Nanobody variants against a bacterial ArsR family regulator

The target is a bacterial ArsR family transcriptional regulator: MPDDEGHPTVEEMELGPVLAALADPLRRRVVRELAAAPDGTARTCSSFGLPVSKATVTHHFRALREAGLVQQVSRGNSRMATLRRADVEQRFPGLLGIVAAEREK

The starting nanobody, numbered sequentially along its chain, is: EVQLVESGGGLVQPGGSLTLSCAASGSTSNVIIFAWYRQAPGKKRELVAGIFSNGRTFYMDSVKGRFTISRDNAKNSVYLQMNSLRAEDTAVYYCAAYEIRSPDYVEKYWGQGTLVTVSS

The two are predicted to dock like this:
Amino acid sequence: MPDDEGHPTVEEMELGPVLAALADPLRRRVVRELAAAPDGTARTCSSFGLPVSKATVTHHFRALREAGLVQQVSRGNSRMATLRRADVEQRFPGLLGIVAAEREK
Amino acid sequence: EVQLVESGGGLVQPGGSLTLSCAASGSTSNVIIFAWYRQAPGKKRELVAGIFSNGRTFYMDSVKGRFTISRDNAKNSVYLQMNSLRAEDTAVYYCAAYEIRSPDYVEKYWGQGTLVTVSS
Repeated sequence: MPDDEGHPTVEEMELGPVLAALADPLRRRVVRELAAAPDGTARTCSSFGLPVSKATVTHHFRALREAGLVQQVSRGNSRMATLRRADVEQRFPGLLGIVAAEREK
Repeated sequence: EVQLVESGGGLVQPGGSLTLSCAASGSTSNVIIFAWYRQAPGKKRELVAGIFSNGRTFYMDSVKGRFTISRDNAKNSVYLQMNSLRAEDTAVYYCAAYEIRSPDYVEKYWGQGTLVTVSS
């Protein structure tokens, strides 16, 4: 069962929801940036500079969290996002490498 | 709408090889990945391997090095080459396709399955 913030367990992660979360280019950019950073890197949602409304940013991070790609935690007045790298690699070996290799034009 | 039909299952001895085929029909231009799943008796259906529309592949650890997924775009077909087969590979194998239908929505399609039995 997912936790109270909607983070699925590794066993609850499914390919369909992960692919749906990665269909949006802004969500792919978030994942690519976290994948290129050192493991365990945590950033606020606003630090990614997504060119959309605050409500849309919230939607994007919810989609990433509920698919199992990102862990969000509250730290003081901020929500931090980290890539669930080990979990995604355990569930779908090689998938992050494909996303990380994608180039933006 | 995507339709998938698997074929190539059968009885094979341990250590043997088998090639499964999945013929896709309908509109496949928005399919981002084809995948093979398998379901052994009494077990949950599990992912085996996948191939993206750009040709990149991934494999579960249990089959890596023994199975190869490939795609023939001209025939609109996906293949699973299975080598060094073991008794634990016995299962019904299913082809799946994942299609982007709209922002935030990916639809999954299944074939009917083809039985692979690895036995002496």

All structures and binding effects described here are computed predictions, and none is a laboratory measurement.

What happens when F52M replaces an aromatic ring in the nanobody's CDR2 with a flexible side chain? Predicted affinity falls. Neither version is placed reliably on the target, so contacts cannot say why, and the starting design remains the parent sequence.

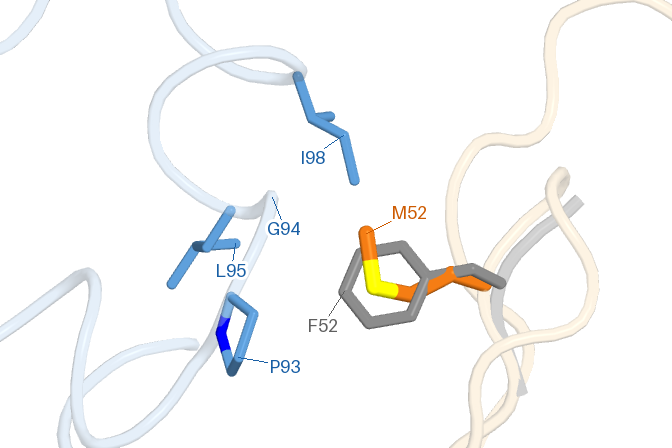
F52M near target P93, G94, L95 and I98, with the old binder laid onto the new pose, the old side chain gray, the new one orange and target residues blue. Dashes in these pictures mark polar contacts in a single prediction; only those that persist from model to model count as bonds in the text.

What about two larger side chains, Y59W in CDR2 and D104Y in CDR3? This variant is less likely to bind, by the model. Its position is still uncertain, and the two effects cannot be separated.

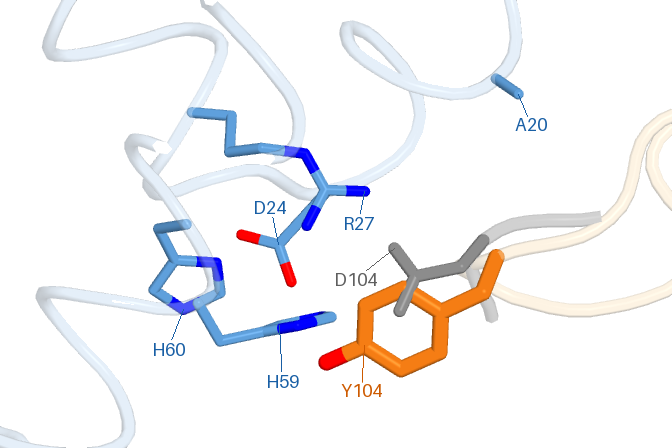
D104Y with target A20, D24, R27, H59 and H60.

How does the nanobody fare with F52V in CDR2 and V106L in CDR3? Predicted affinity is lower. One hydrophobic side chain shrinks and another grows, but there is no dependable complex to interpret.

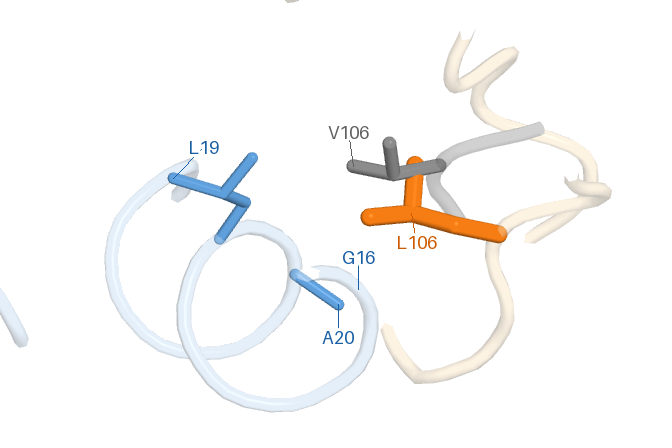
V106L beside target G16, L19 and A20.

What if two tyrosines go, through Y59P in CDR2 and Y98M in CDR3? Predicted affinity falls. Proline might strain the backbone, though with neither version settled on the target that is only a guess.

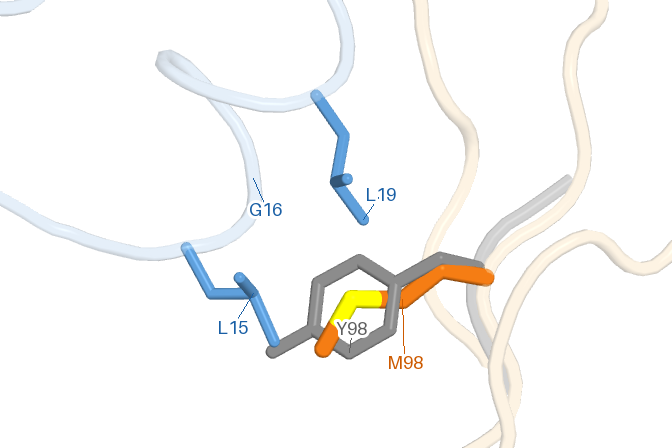
Y98M beside target L15, G16 and L19.

What does reversing a charge in CDR3 with K108E do? Predicted affinity rises sharply, and this variant becomes the parent sequence. The nanobody now takes a well-defined position, yet its E108 only grazes target G16. So slight a contact does not explain the gain, which may come from overall charge or loop shape.

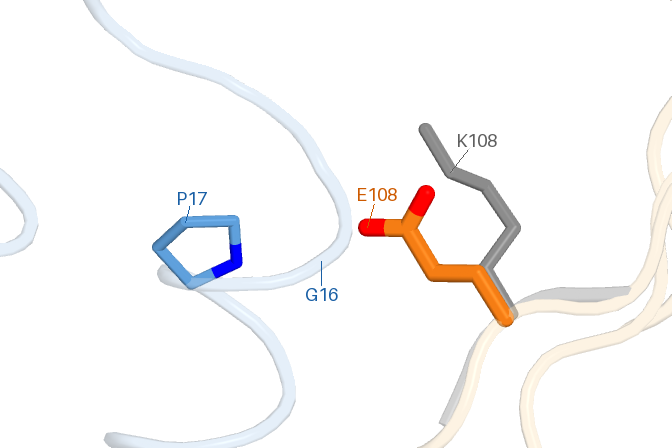
K108E near target G16 and P17.

Does one extra carbon matter, as in V106I? It does: predicted affinity is lower. Both side chains rest against L19 and A20 on a target helix, so isoleucine finds no new partner, and valine may already fill the available space.

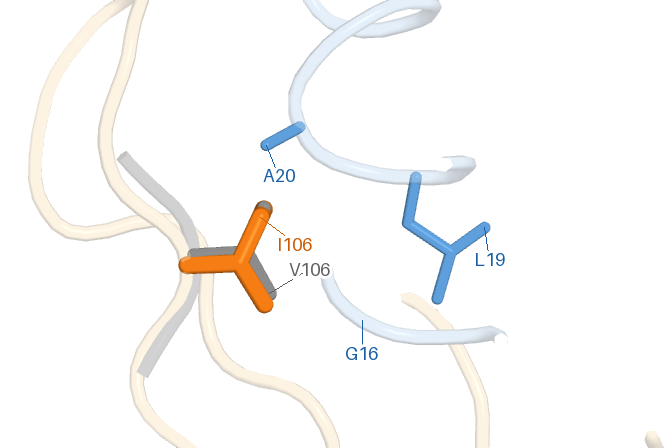
V106I with target G16, L19 and A20.

How do two leucines compare, I32L in CDR1 and V106L in CDR3? The pair is far less likely to bind, by the model. Both positions still meet target L19, and 106 still meets A20. Binder I33 even gains contact with target L19, as does F52, while binder F58 reaches target I98. These added contacts leave the loss unexplained.

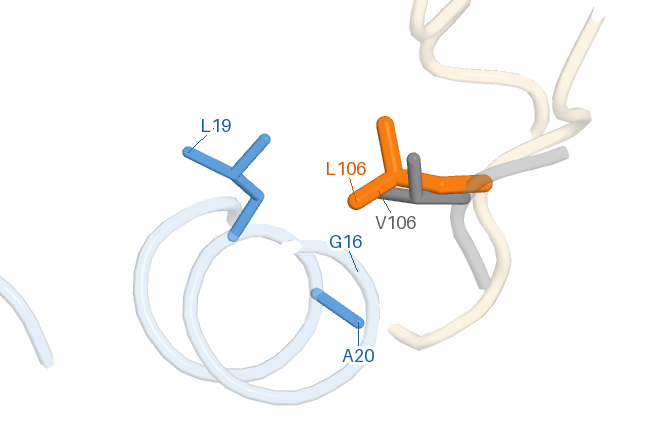
V106L with target G16, L19 and A20.

What follows when E108Y puts an aromatic ring in place of the glutamate? Predicted affinity falls steeply. Glutamate only brushes target G16, but with tyrosine the whole nanobody loses its defined position. Since lysine also does poorly here, the benefit seems to involve having an acidic residue, beyond simply removing a positive charge.

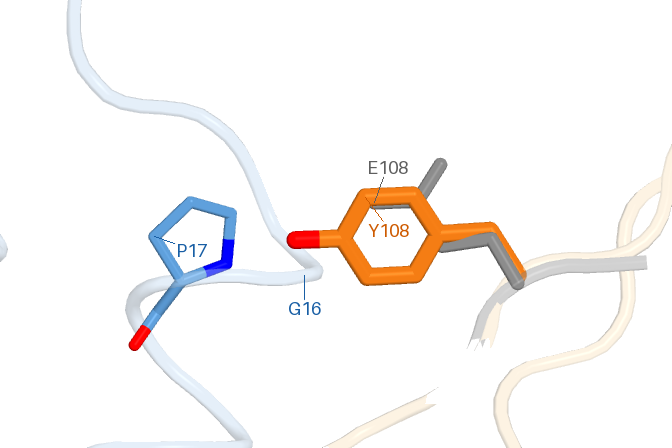
E108Y near target G16 and P17.

And if I33W enlarges a hydrophobic side chain in CDR1? Predicted affinity is much lower. Isoleucine lies against target L15, whereas the tryptophan variant cannot be placed with confidence. The double ring is plausibly too bulky to sit against this helix.

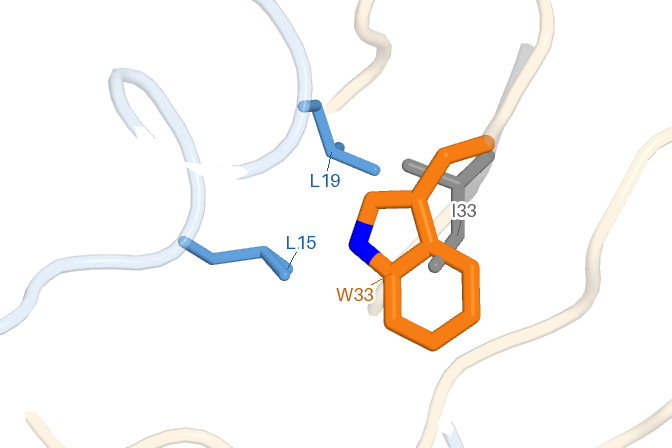
I33W beside target L15 and L19.

What comes of combining F52L with D104N? Binding becomes far less likely, by the model. In the parent sequence, F52 contacts target L95 and I98, while D104 forms a salt bridge with target R27 and a hydrogen bond with target H59. Leucine keeps only I98, and the neutral asparagine makes only a hydrogen bond to R27.

Elsewhere, binder M60 leaves target P93 and binder P103 loses its backbone hydrogen bond to target R27, although binder I33 gains target L19. Either substitution could account for the decline.

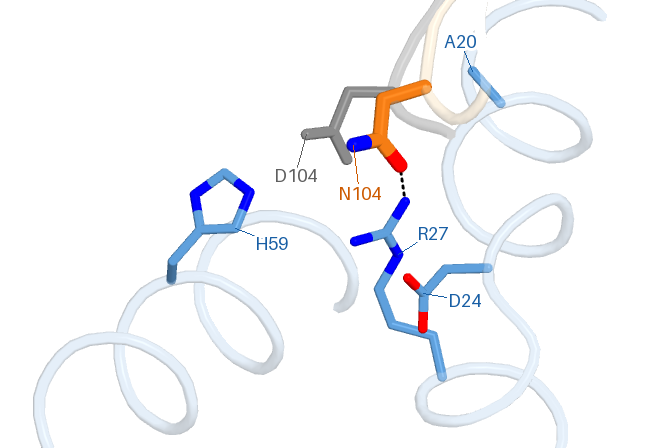
D104N among target A20, D24, R27 and H59.

Where does a round with S102Y and V106I, both in CDR3, lead? Predicted affinity falls. Serine skims target A23, tyrosine finds no lasting partner, and position 106 stays on target L19 and A20. Binder I33 and M60 gain target L19 and R91, respectively, but target R27 loses its backbone hydrogen bond with binder P103 and its salt bridge with D104. That aspartate now lies near target D24, where like charges may repel. V106I is unfavorable alone, so the tyrosine's share is unclear.

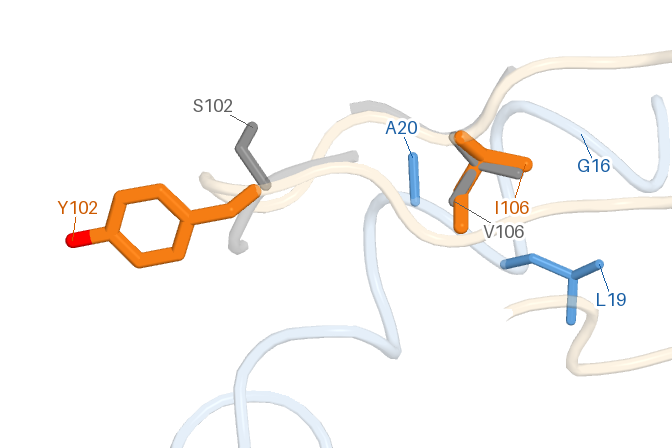
V106I and S102Y with target G16, L19 and A20.

Suppose CDR3 takes two rings, D104H and V106Y: what then? Predicted affinity is far lower. Histidine holds neither of the aspartate's links to target R27 and H59. Tyrosine keeps target A20 but trades L19 for G16 and P17, suggesting that it cannot sit where valine does.

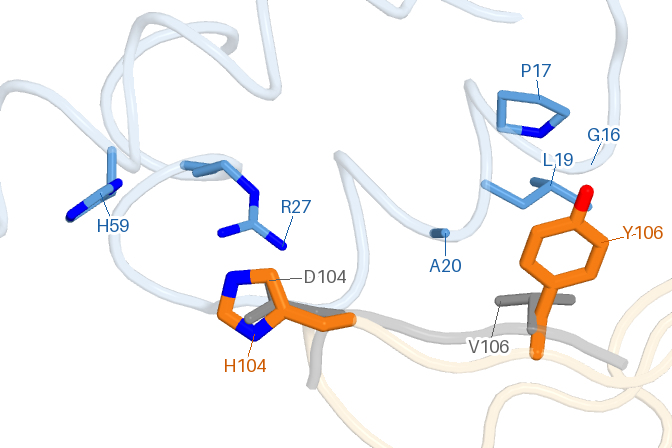
V106Y and D104H with target G16, P17, L19, A20, R27 and H59.

What does D104L do by itself? It makes the nanobody much less likely to bind, by the model. Leucine can form neither the salt bridge to target R27 nor the hydrogen bond to target H59, and the complex becomes uncertain. This round isolates position 104 and suggests that its carboxylate is an anchor.

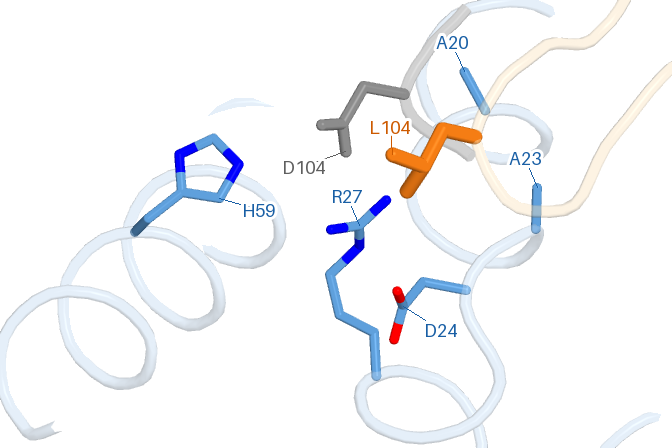
D104L among target A20, A23, D24, R27 and H59.

How about the neighboring substitution, P103S? Predicted affinity rises, and serine joins the parent sequence. The backbone hydrogen bond to target R27 persists, serine adds contact with target D24, and binder I100 comes against target A23. Releasing proline's constraint may let CDR3 settle more closely, with a small polar residue suiting the charged surroundings.

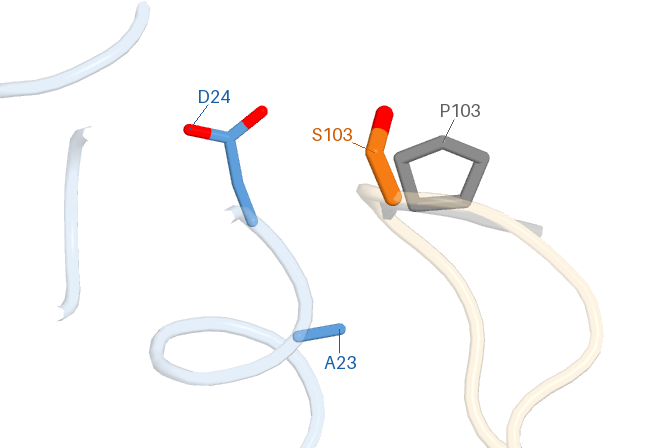
P103S beside target A23 and D24.

What is the effect of removing a hydroxyl with Y98F? Predicted affinity is essentially unchanged, and the parent sequence keeps tyrosine. Either ring covers target L15, G16 and L19, so the hydroxyl appears dispensable. Added contact between binder I33 and target L15 brings no evident advantage.

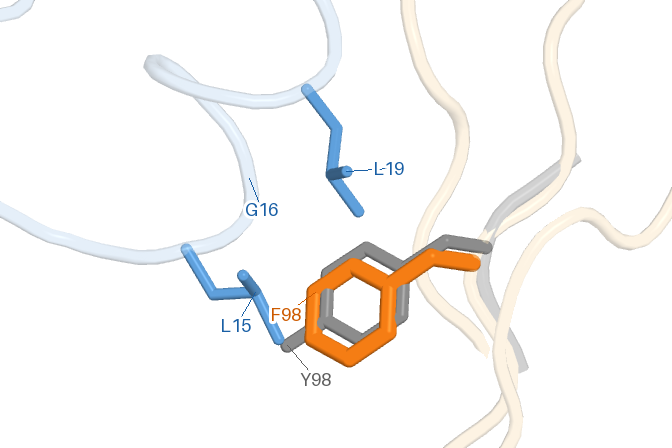
Y98F with target L15, G16 and L19.

What of I33L in CDR1 together with F58L in CDR2? Predicted affinity is higher, and both substitutions are carried forward. In the parent sequence for this round, I33 only brushes target L15 and L19, whereas leucine nestles against both. Position 58 stays peripheral, moving from faint contact with target L15 and P93 to faint contact with P93, L95 and I98. A closer hydrophobic fit at 33 is plausible, but neither substitution is tested alone.

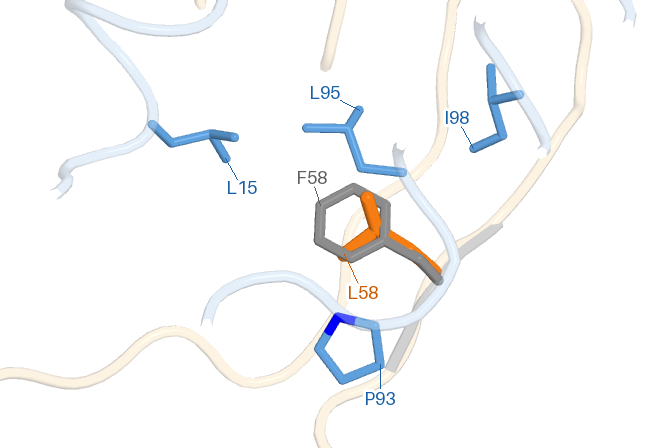
F58L near target L15, P93, L95 and I98.

Does shortening two side chains, with T57A in CDR2 and E108D in CDR3, make a difference? Predicted affinity holds about level, and neither is kept. Both residues at 57 just reach target I98, while aspartate at 108 loses the light touch on target G16. This fits the idea that charge matters more than contact at 108.

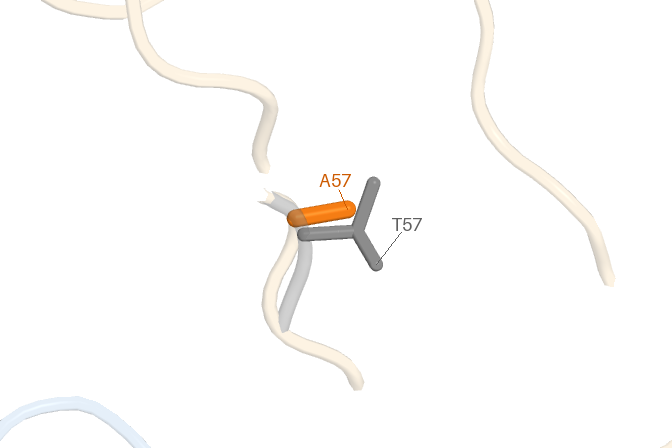
T57A, with no target residue close enough to be drawn.

What results from pairing L33P with F52V? The variant is less likely to bind, by the model. Proline gives up target L15 and scarcely reaches L19, while valine retains target I98 but loses the phenylalanine's contacts with L19 and L95. Both side chains seem too short to cover this hydrophobic surface.

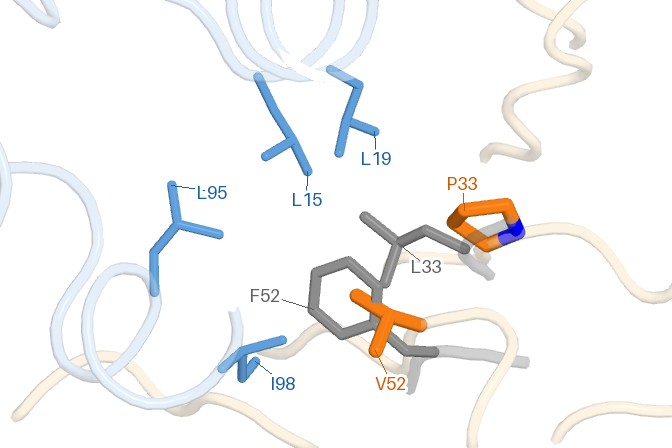
F52V and L33P with target L15, L19, L95 and I98.

The best design overall carries I33L, F58L, P103S and K108E, with a confidently modelled interface and far higher predicted affinity than the start: EVQLVESGGGLVQPGGSLTLSCAASGSTSNVILFAWYRQAPGKKRELVAGIFSNGRTLYMDSVKGRFTISRDNAKNSVYLQMNSLRAEDTAVYYCAAYEIRSSDYVEEYWGQGTLVTVSS

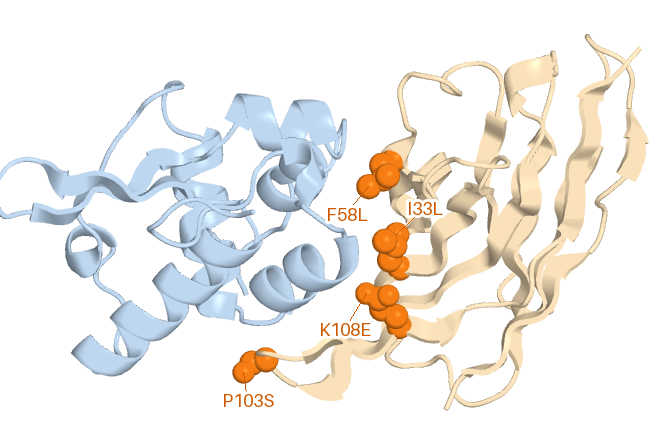
The final complex, with the target pale blue, the binder pale orange and side chains that differ from the start as orange spheres.

So what does this target want from a binder? The predictions favor well-fitted hydrophobic side chains over its helices: leucine at 33 against target L15 and L19, an aromatic ring at 98 over target L15, G16 and L19, phenylalanine at 52 spanning target L19, L95 and I98, and a compact valine at 106 against target L19 and A20. Around them, framework L47 meets target L15 and F92, framework M60 meets target P93, and binder R56 meets target I98.

At the polar patch, they favor aspartate at 104 for target R27 and H59, with serine preferred over proline at 103. They also favor an acidic residue at 108, despite its minimal contact. They argue against lysine or tyrosine at 108, tryptophan at 33, larger side chains at 106, smaller ones at 52 and removal of the charge at 104, although some of this evidence comes from paired substitutions.